A binder for this site has to cover exposed leucine and valine side chains while accommodating the charged and polar groups around them. Burying hydrocarbon is generally favorable, but burying a charge or a hydrogen-bonding group without a partner carries a cost. The target is 2-amino-4-hydroxy-6-hydroxymethyldihydropteridine pyrophosphokinase, a folate-pathway enzyme, from Treponema. All structures and binding effects here are computed, and none comes from an experiment.

Target sequence, possibly one domain of the protein: MNFVILGVGSNRSWQGNDKLKLLRLAFDKLGALLSELKCSSVYRTKPMYVEDQDDFYNMAVCGYAEDDVSPFDLLKSVNKIEAELGRNRKKEIRNGPRSIDIDIEIFSDRQINTKELQIPHPRIKERAFVLVPALEILGQSADSKIRQTFAEYLLAIDSSGVQKVCDSKDFINIEV

Starting binder, a 63-residue miniprotein: MPLFGDGNFFPPATIEAFRAAYGDRFSEDEFNRYIRERGPRSEAEARAIAREYLRRLFAREAQ

Predicted complex (target, then binder):
């Protein structure tokens, strides 16, 4: 079993589902990919790169992948869930609005740097909207080295734009 | 580095993330006191002192 943390984000409603509802739908679909699924709280942040758009809602989701599931297999499955929830890469601008965004932040102790997949993301040190929810999940991990690394990354940047908007206990109770 | 109300050296999201990550081993009051007592004269010094505190937590966890 491989411990996985996913970053999940939304800054656009889709088919009558608001941002929180889209995250909740993604969480359900991820239950088919990962066992012992758990989530962080949901956080609101301002867009980092294209500022003329709605605030993002971001969260972390963790669970376990079977040993025969590679990071690239998981990436394909995650991309399929994104498409099912309205992601259309052909019509989207880079770093612009999107209904859902699911990124692999941690896959066991793997470090991957290919065109298709980077784990951890090369800009994670700049991303409080990734680090904050990830640290909430990493409190449950036996791997204190990754936790310490992410804590030191967060210490070096300004998180003042990150605000909790839904506790994990309340998030689970959102009707789907 | 400017204080973020209530004498904190870091934003609430950072403090809450550390509380979640380190559990009972992290105290906001002790963290802020550790930094304050060492008298940082710049944001960079405050961050370096804070990093030292987190490394002490990590070292204790390894014990």
């Amino acid at each position: 079993m491989n411990f996985v943390i996913l970053g999940v984000g939304s800054n656009r409603s889709w088919q009558g589902n608001d941002k929180l509802k889209l995250l909740r739908l993604a969480f359900d679909k991820l239950g088919a990919l990962l066992s012992e699924l758990k989530c962080s709280s949901v956080y609101r942040t301002k867009p980092m790169y294209v500022e003329d758009q709605d605030d993002f809602y971001n969260m972390a989701v963790c669970g376990y992948a079977e040993d025969d599931v590679s990071p690239f297999d998981l990436l394909k499955s995650v991309n399929k869930i994104e498409a099912e929830l309205g992601r259309n890469r052909k019509k989207e601008i880079r770093n612009g609005p999107r209904s859902i965004d699911i990124d692999i932040e941690i896959f066991s102790d793997r470090q991957i740097n290919t065109k298709e997949l980077q784990i951890p993301h090369p800009r994670i040190k700049e991303r409080a909207f990734v680090l904050v929810p990830a640290l909430e999940i990493l409190g449950q991990s036996a791997d204190s080295k990754i936790r310490q690394t992410f804590a030191e990354y967060l210490l070096a940047i300004d998180s003042s734009g990150v605000q909790k908007v839904c506790d994990s206990k309340d998030f689970i109770n959102i009707e789907v | 580095m400017p204080l973020f109300g209530d004498g904190n050296f870091f934003p609430p999201a950072t403090i809450e993330a550390f509380r979640a990550a380190y559990g009972d081993r992290f105290s906001e009051d002790e963290f802020n006191r550790y930094i304050r007592e060492r008298g940082p004269r710049s944001e960079a010094e405050a961050r370096a002192i804070a990093r030292e505190y987190l490394r002490r937590l990590f070292a204790r966890e390894a014990q």

Y43 and all residues numbered above 100 belong to the target; the others belong to the binder. Each variant is built on and compared with the parent, the best design so far.

The first variant is F10Y+F31Y+F58W. Loop residue F10 rests on the target's L155, F31 in helix 2 grazes it, and F58 in helix 3 lies against S144, K145 and Q148. Predicted binding is greatly reduced. Y10 adds a hydrogen bond to the L155 backbone, but W58 loses K145, and backbone hydrogen bonds from T14 to S159 and L54 to Q148 disappear. The larger side chains may shift the binder.

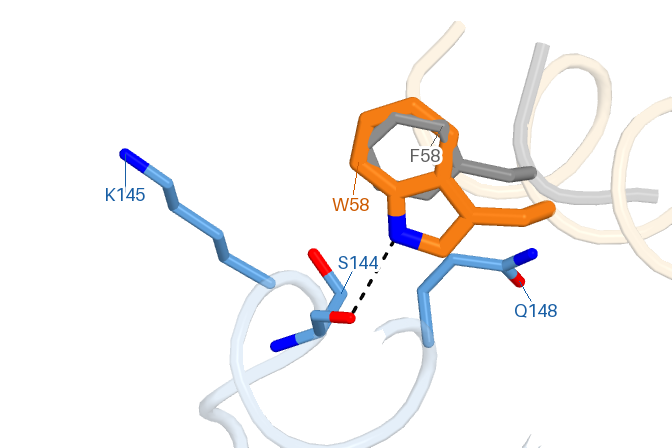
F58W near target S144, K145 and Q148, with the old side chain gray, the new one orange and target residues blue. Only one of the repeated predictions is pictured each time, with dashes for its possible hydrogen bonds; the text counts only contacts that most of the models share.

A17F+F58I changes an alanine in helix 1 that touches L135, along with the ring beside S144, K145 and Q148. The pair is predicted to destabilize the complex severely. F17 reaches V132, L154, S159 and V162, while P11 leaves S159 and S160, T14 leaves L154, and I58 makes only faint contact. The new ring may crowd out its neighbors.

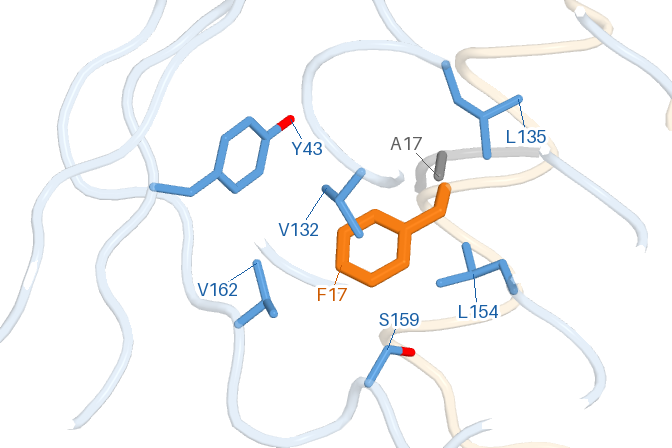
A17F with target Y43, V132, L135, L154, S159 and V162.

In helix 3, R47 touches A156 and hydrogen-bonds to the L155 backbone. R47M+F58H replaces it together with F58. Predicted binding is essentially unchanged. M47 lies against L155 and A156, and H58 hydrogen-bonds to S144 and Q148. These contacts may offset lost hydrogen bonds, including those from R47 and Y22.

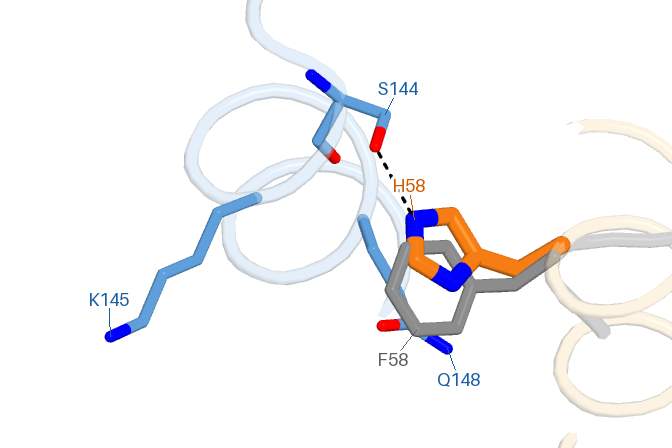
F58H with target S144, K145 and Q148.

A46M+A62Q alters two alanines in helix 3, neither in steady contact with the target. The combination is predicted to stabilize the complex, and it becomes the parent. M46 stays off the interface and Q62 only brushes S144, so the contacts do not explain the gain.

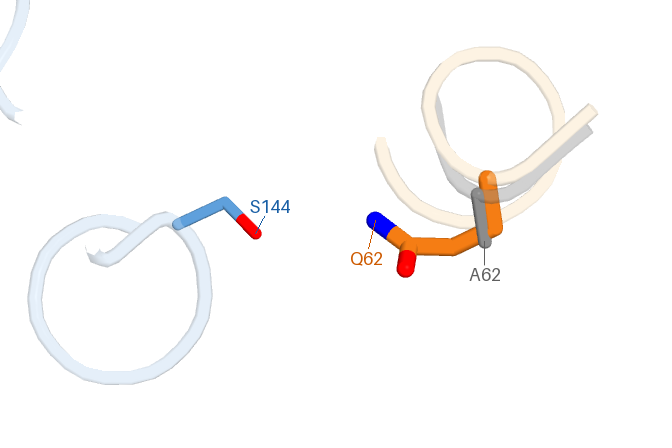
A62Q with target S144.

A13V+A17K+Y22A acts on helix 1, where A13 touches V162, A17 touches L135, and Y22 meets A151 and hydrogen-bonds to Q148. It is expected to hurt badly. K17 hydrogen-bonds to Y43 but brings a charge among V132, L135 and L154. V13 makes only glancing contacts, and A22 has no steady ones. Partly burying the lysine and removing the ring could both be costly.

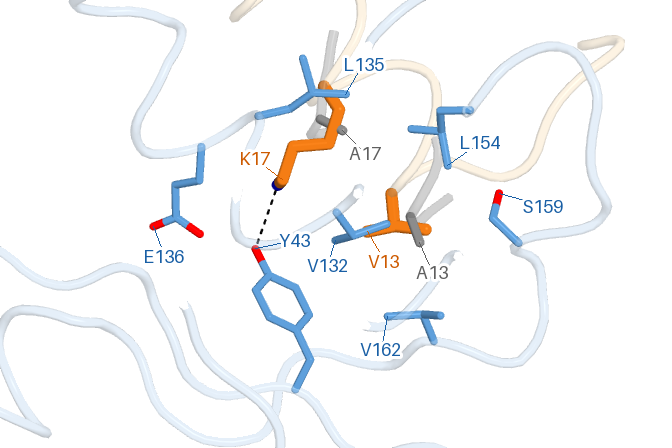
A17K and A13V with target Y43, V132, L135, L154 and V162.

T14V+Y22E+R25V replaces a threonine that touches L154 and hydrogen-bonds to S159, the tyrosine beside Q148, and a loop arginine near the like-charged R147. Predicted binding falls sharply. E22 forms a salt bridge with R147 and the repulsion at position 25 is gone, but V14 loses the bonds to S159, and P11 leaves S159 and S160. Valine has threonine's shape without its hydroxyl, which may help anchor this end.

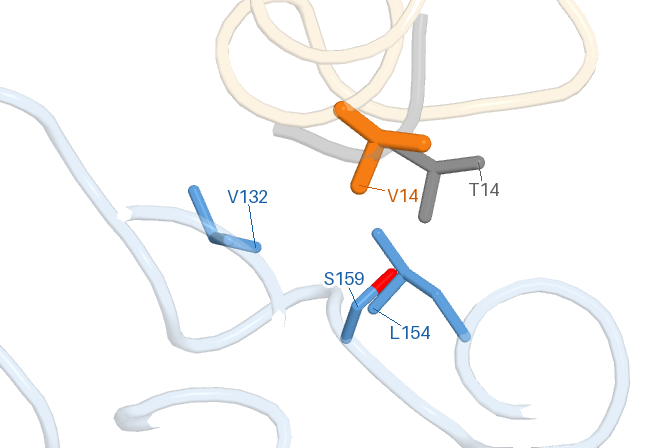
T14V with target V132, L154 and S159.

Y22L+A50G changes the tyrosine at Q148 and A151 and an alanine in helix 3 that touches L155. Predicted binding stays about level. L22 lightly contacts Q140, G50 barely reaches L155, and F18 picks up L154. The tyrosine's hydrogen bond appears dispensable, at least with leucine in its place.

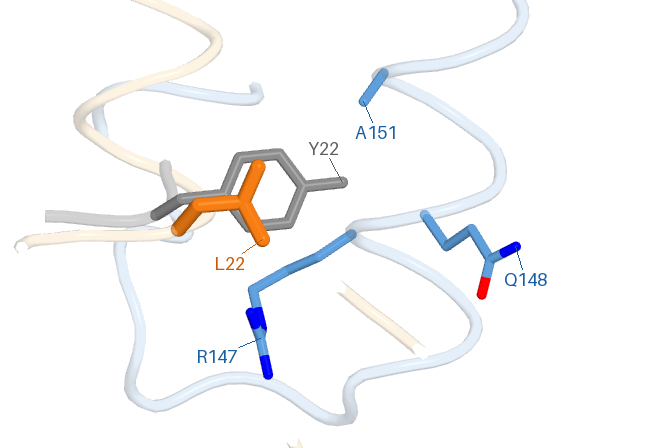
Y22L with target R147, Q148 and A151.

R51F+R55D removes two arginines from helix 3: R51 lies along E152 and L155, and R55 forms a salt bridge with E152. This variant is expected to hurt. F51 keeps the same neighbors, but D55 puts a negative charge near E152. Turning attraction into repulsion is a likely cause.

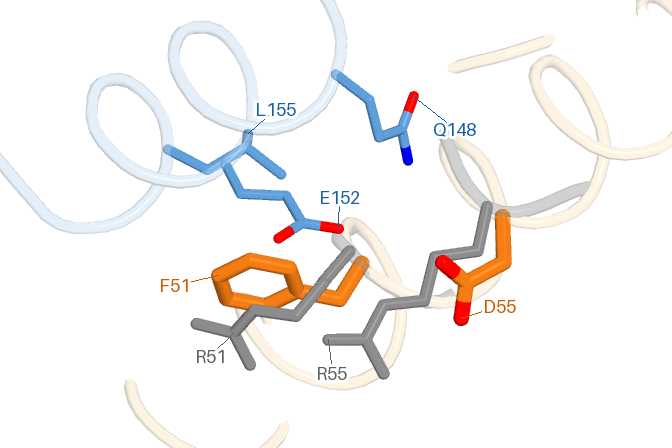
R51F and R55D with target Q148, E152 and L155.

A21 in helix 1 sits against L135 and R147, and A50 against L155. With A21G+A50Q, predicted binding is much reduced. G21 retains only a backbone hydrogen bond to R147. Q50 still touches L155, but the R47 bond to that residue and the R55–E152 salt bridge are lost. Glycine may loosen helix 1, while glutamine may displace helix 3.

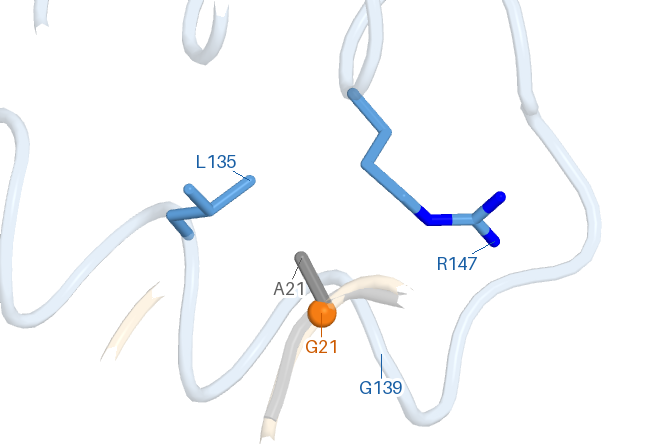
A21G with target L135, G139 and R147.

A21L+L54I enlarges the same alanine and changes a leucine that contacts A151 and L155 and makes a backbone hydrogen bond to Q148. A large destabilization of the complex is predicted. L21 adds L138, but I54 keeps only L155, and the A13–V162 contact and Y22–Q148 bond vanish. Leucine may be too bulky to let helix 1 sit close.

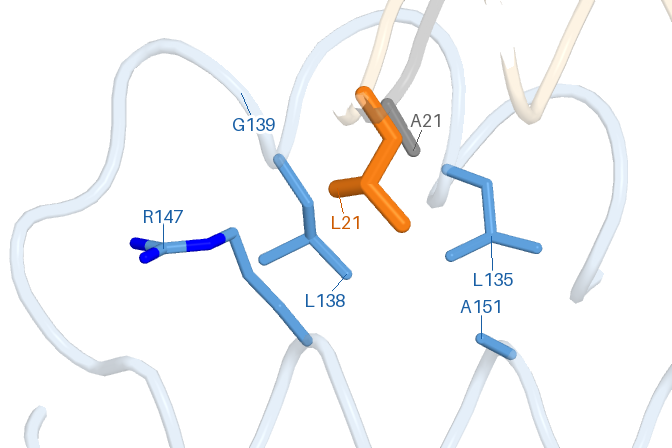
A21L with target L135, L138, G139, R147 and A151.

A20V+R25A+F31L changes the helix 1 alanine touching E136, the arginine near R147, and the ring at the edge of L155. The set is expected to hurt considerably. V20 still meets E136, A25 and L31 have no steady contact, and A21 loses L135. These modest changes explain little, though valine's weak helix propensity or altered packing within the binder could contribute.

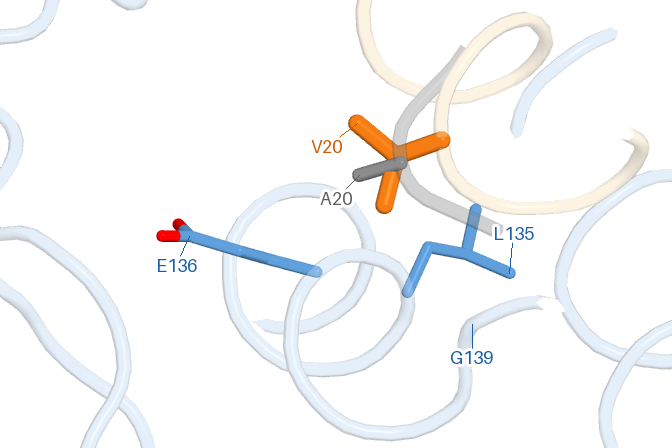
A20V with target L135, E136 and G139.

R51Y+E61W substitutes aromatic rings for the arginine beside E152 and L155 and for the helix 3 glutamate paired with R147. Predicted binding is reduced. Y51 touches only E152, and W61 leans on R147 without a salt bridge. Rings seem poor replacements for complementary charges here.

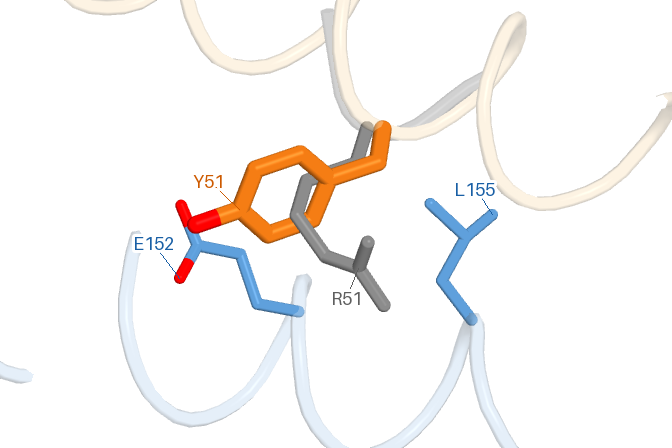
R51Y with target E152 and L155.

F10Y+Y22E+F31N makes both phenylalanines near L155 more polar and puts a charge in place of the tyrosine at Q148 and A151. It is predicted to destabilize the complex greatly. The binder cannot be placed reliably, so there are no new contacts to interpret. F10Y and Y22E have each appeared in another poor variant, but neither is tested alone.

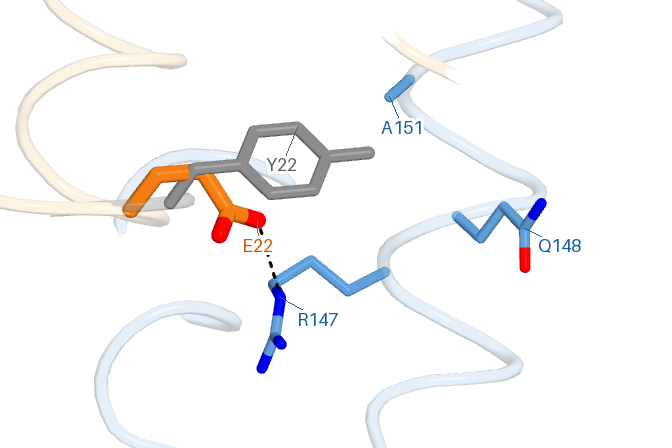
Y22E with target R147, Q148 and A151.

F18L+Y22L+R25F changes the helix 1 ring against A151 and L155, the tyrosine bonded to Q148, and the arginine near R147. Predicted binding is improved, and this variant becomes the parent, retaining M46 and Q62. L18 keeps L155, F25 brushes Q140, and both A20 and L22 form backbone hydrogen bonds with Q140. Smaller side chains may let helix 1 settle toward that loop. Relief of repulsion could contribute, although R25V and R25A also removed it in variants that fared poorly.

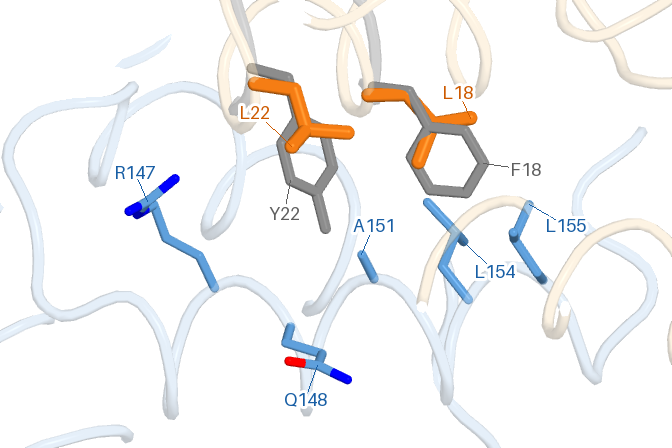
F18L and Y22L with target R147, Q148, A151, L154 and L155.

In this parent, loop residue F4 touches S160, P11 touches S159 and S160, and F31 rests on L155. F4Y+P11A+F31Q is expected to hurt substantially. Y4 hardly reaches S160, A11 loses S159, Q31 leaves L155, and the L22–Q140 bond breaks. Losing proline's rigidity and the hydrophobic ring at position 31 may unsettle the binder.

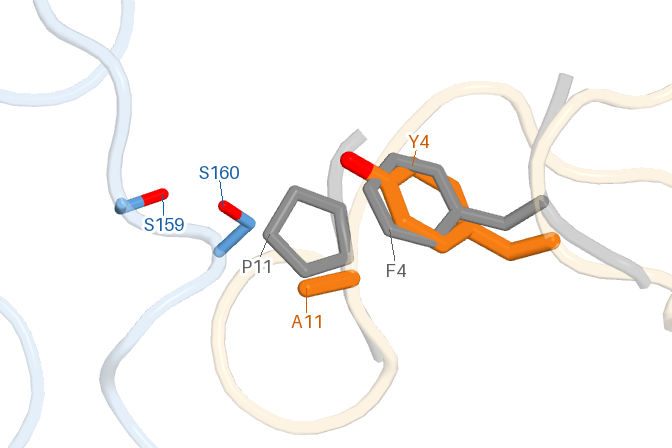
P11A and F4Y with target S159 and S160.

A50G+L54I changes an alanine that now only skims L155 and a leucine against A151, E152 and L155. Predicted binding shows no clear change. G50 stays marginal, and I54 keeps only L155. This tolerance points toward A21L as the trouble in A21L+L54I, although the parents differ.

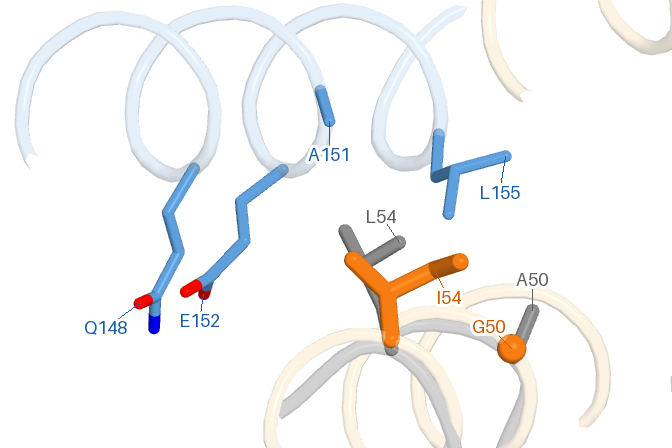
L54I and A50G with target Q148, A151, E152 and L155.

A17 now contacts V132 and L135, A21 makes a backbone hydrogen bond to R147, and F58 lies against R147 and Q148. For A17G+A21S+F58A, predicted binding drops steeply. S21 keeps its bond and touches L135, but G17 and A58 scarcely reach the target, and the L18–L155 contact and the bonds to Q140 are lost. Less buried surface and a weaker helix 1 are plausible causes.

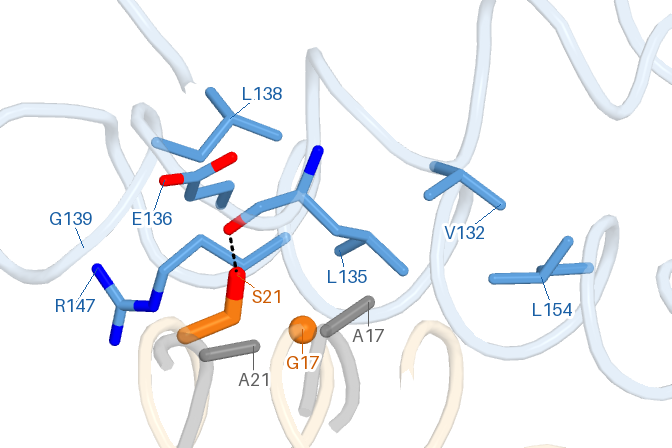
A17G and A21S with target V132, L135, E136, L138, R147 and L154.

G5E+Y53F+R56E changes one loop position and two in helix 3, none with a steady target contact. Predicted binding is effectively unchanged, and the parent is kept. The new residues also stay clear of the target, which probably explains why the added negative charge is tolerated.

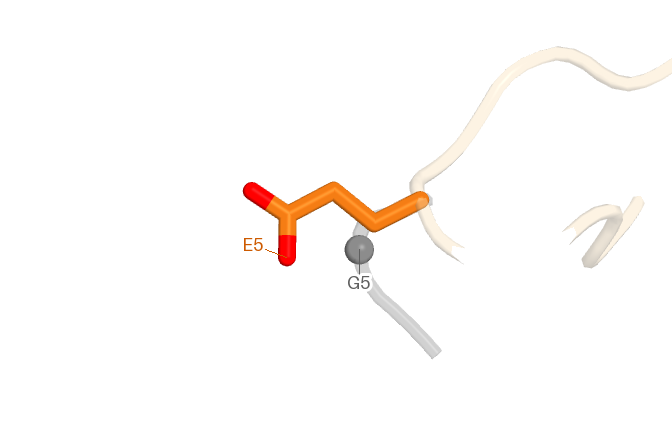
G5E, with no target residue close enough to be drawn.

The best design carries F18L+Y22L+R25F+A46M+A62Q. It has a confidently modelled interface and is predicted to bind better than the starting design.

Its sequence is: MPLFGDGNFFPPATIEALRAALGDFFSEDEFNRYIRERGPRSEAEMRAIAREYLRRLFAREQQ

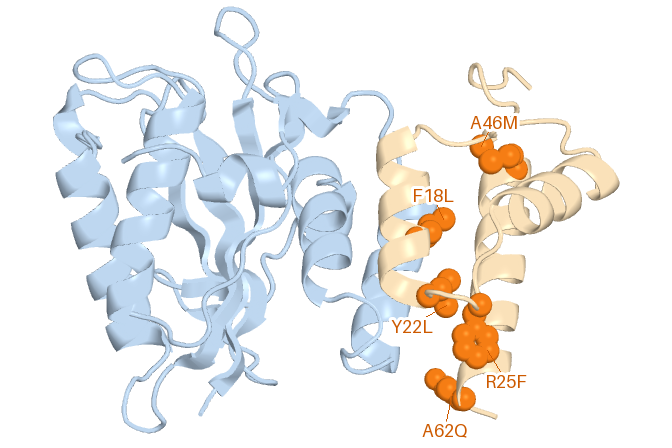
The final complex, with the target pale blue, the binder pale orange and side chains that differ from the start as orange spheres.

The predictions favor hydrophobic cover for the target's L155, supplied by binder F10, L18, F31 and L54, with isoleucine tolerated at 54. Along helix 1 they favor alanine at 13, 17, 20 and 21, close to the target surface that runs from Y43 and V162 past V132 and L135 to Q140 and R147. Leucines at 18 and 22, together with F25, accompany backbone hydrogen bonds to Q140. P11 and the T14 hydroxyl suit the loop carrying S159 and S160.

Around this center, the predictions favor complementary charges: R51 and R55 for the target's E152, E61 for R147, and E16 for K164. Position 58 does best with a medium-sized ring, either phenylalanine or, alongside M47, histidine. The poorer variants suggest avoiding bulk or glycine at 17 and 21, replacement of F10 or F31, acid at 22 or 55, and loss of the hydroxyl at 14. Every variant combines substitutions, so these preferences are inferred from patterns, and no single substitution's effect is established.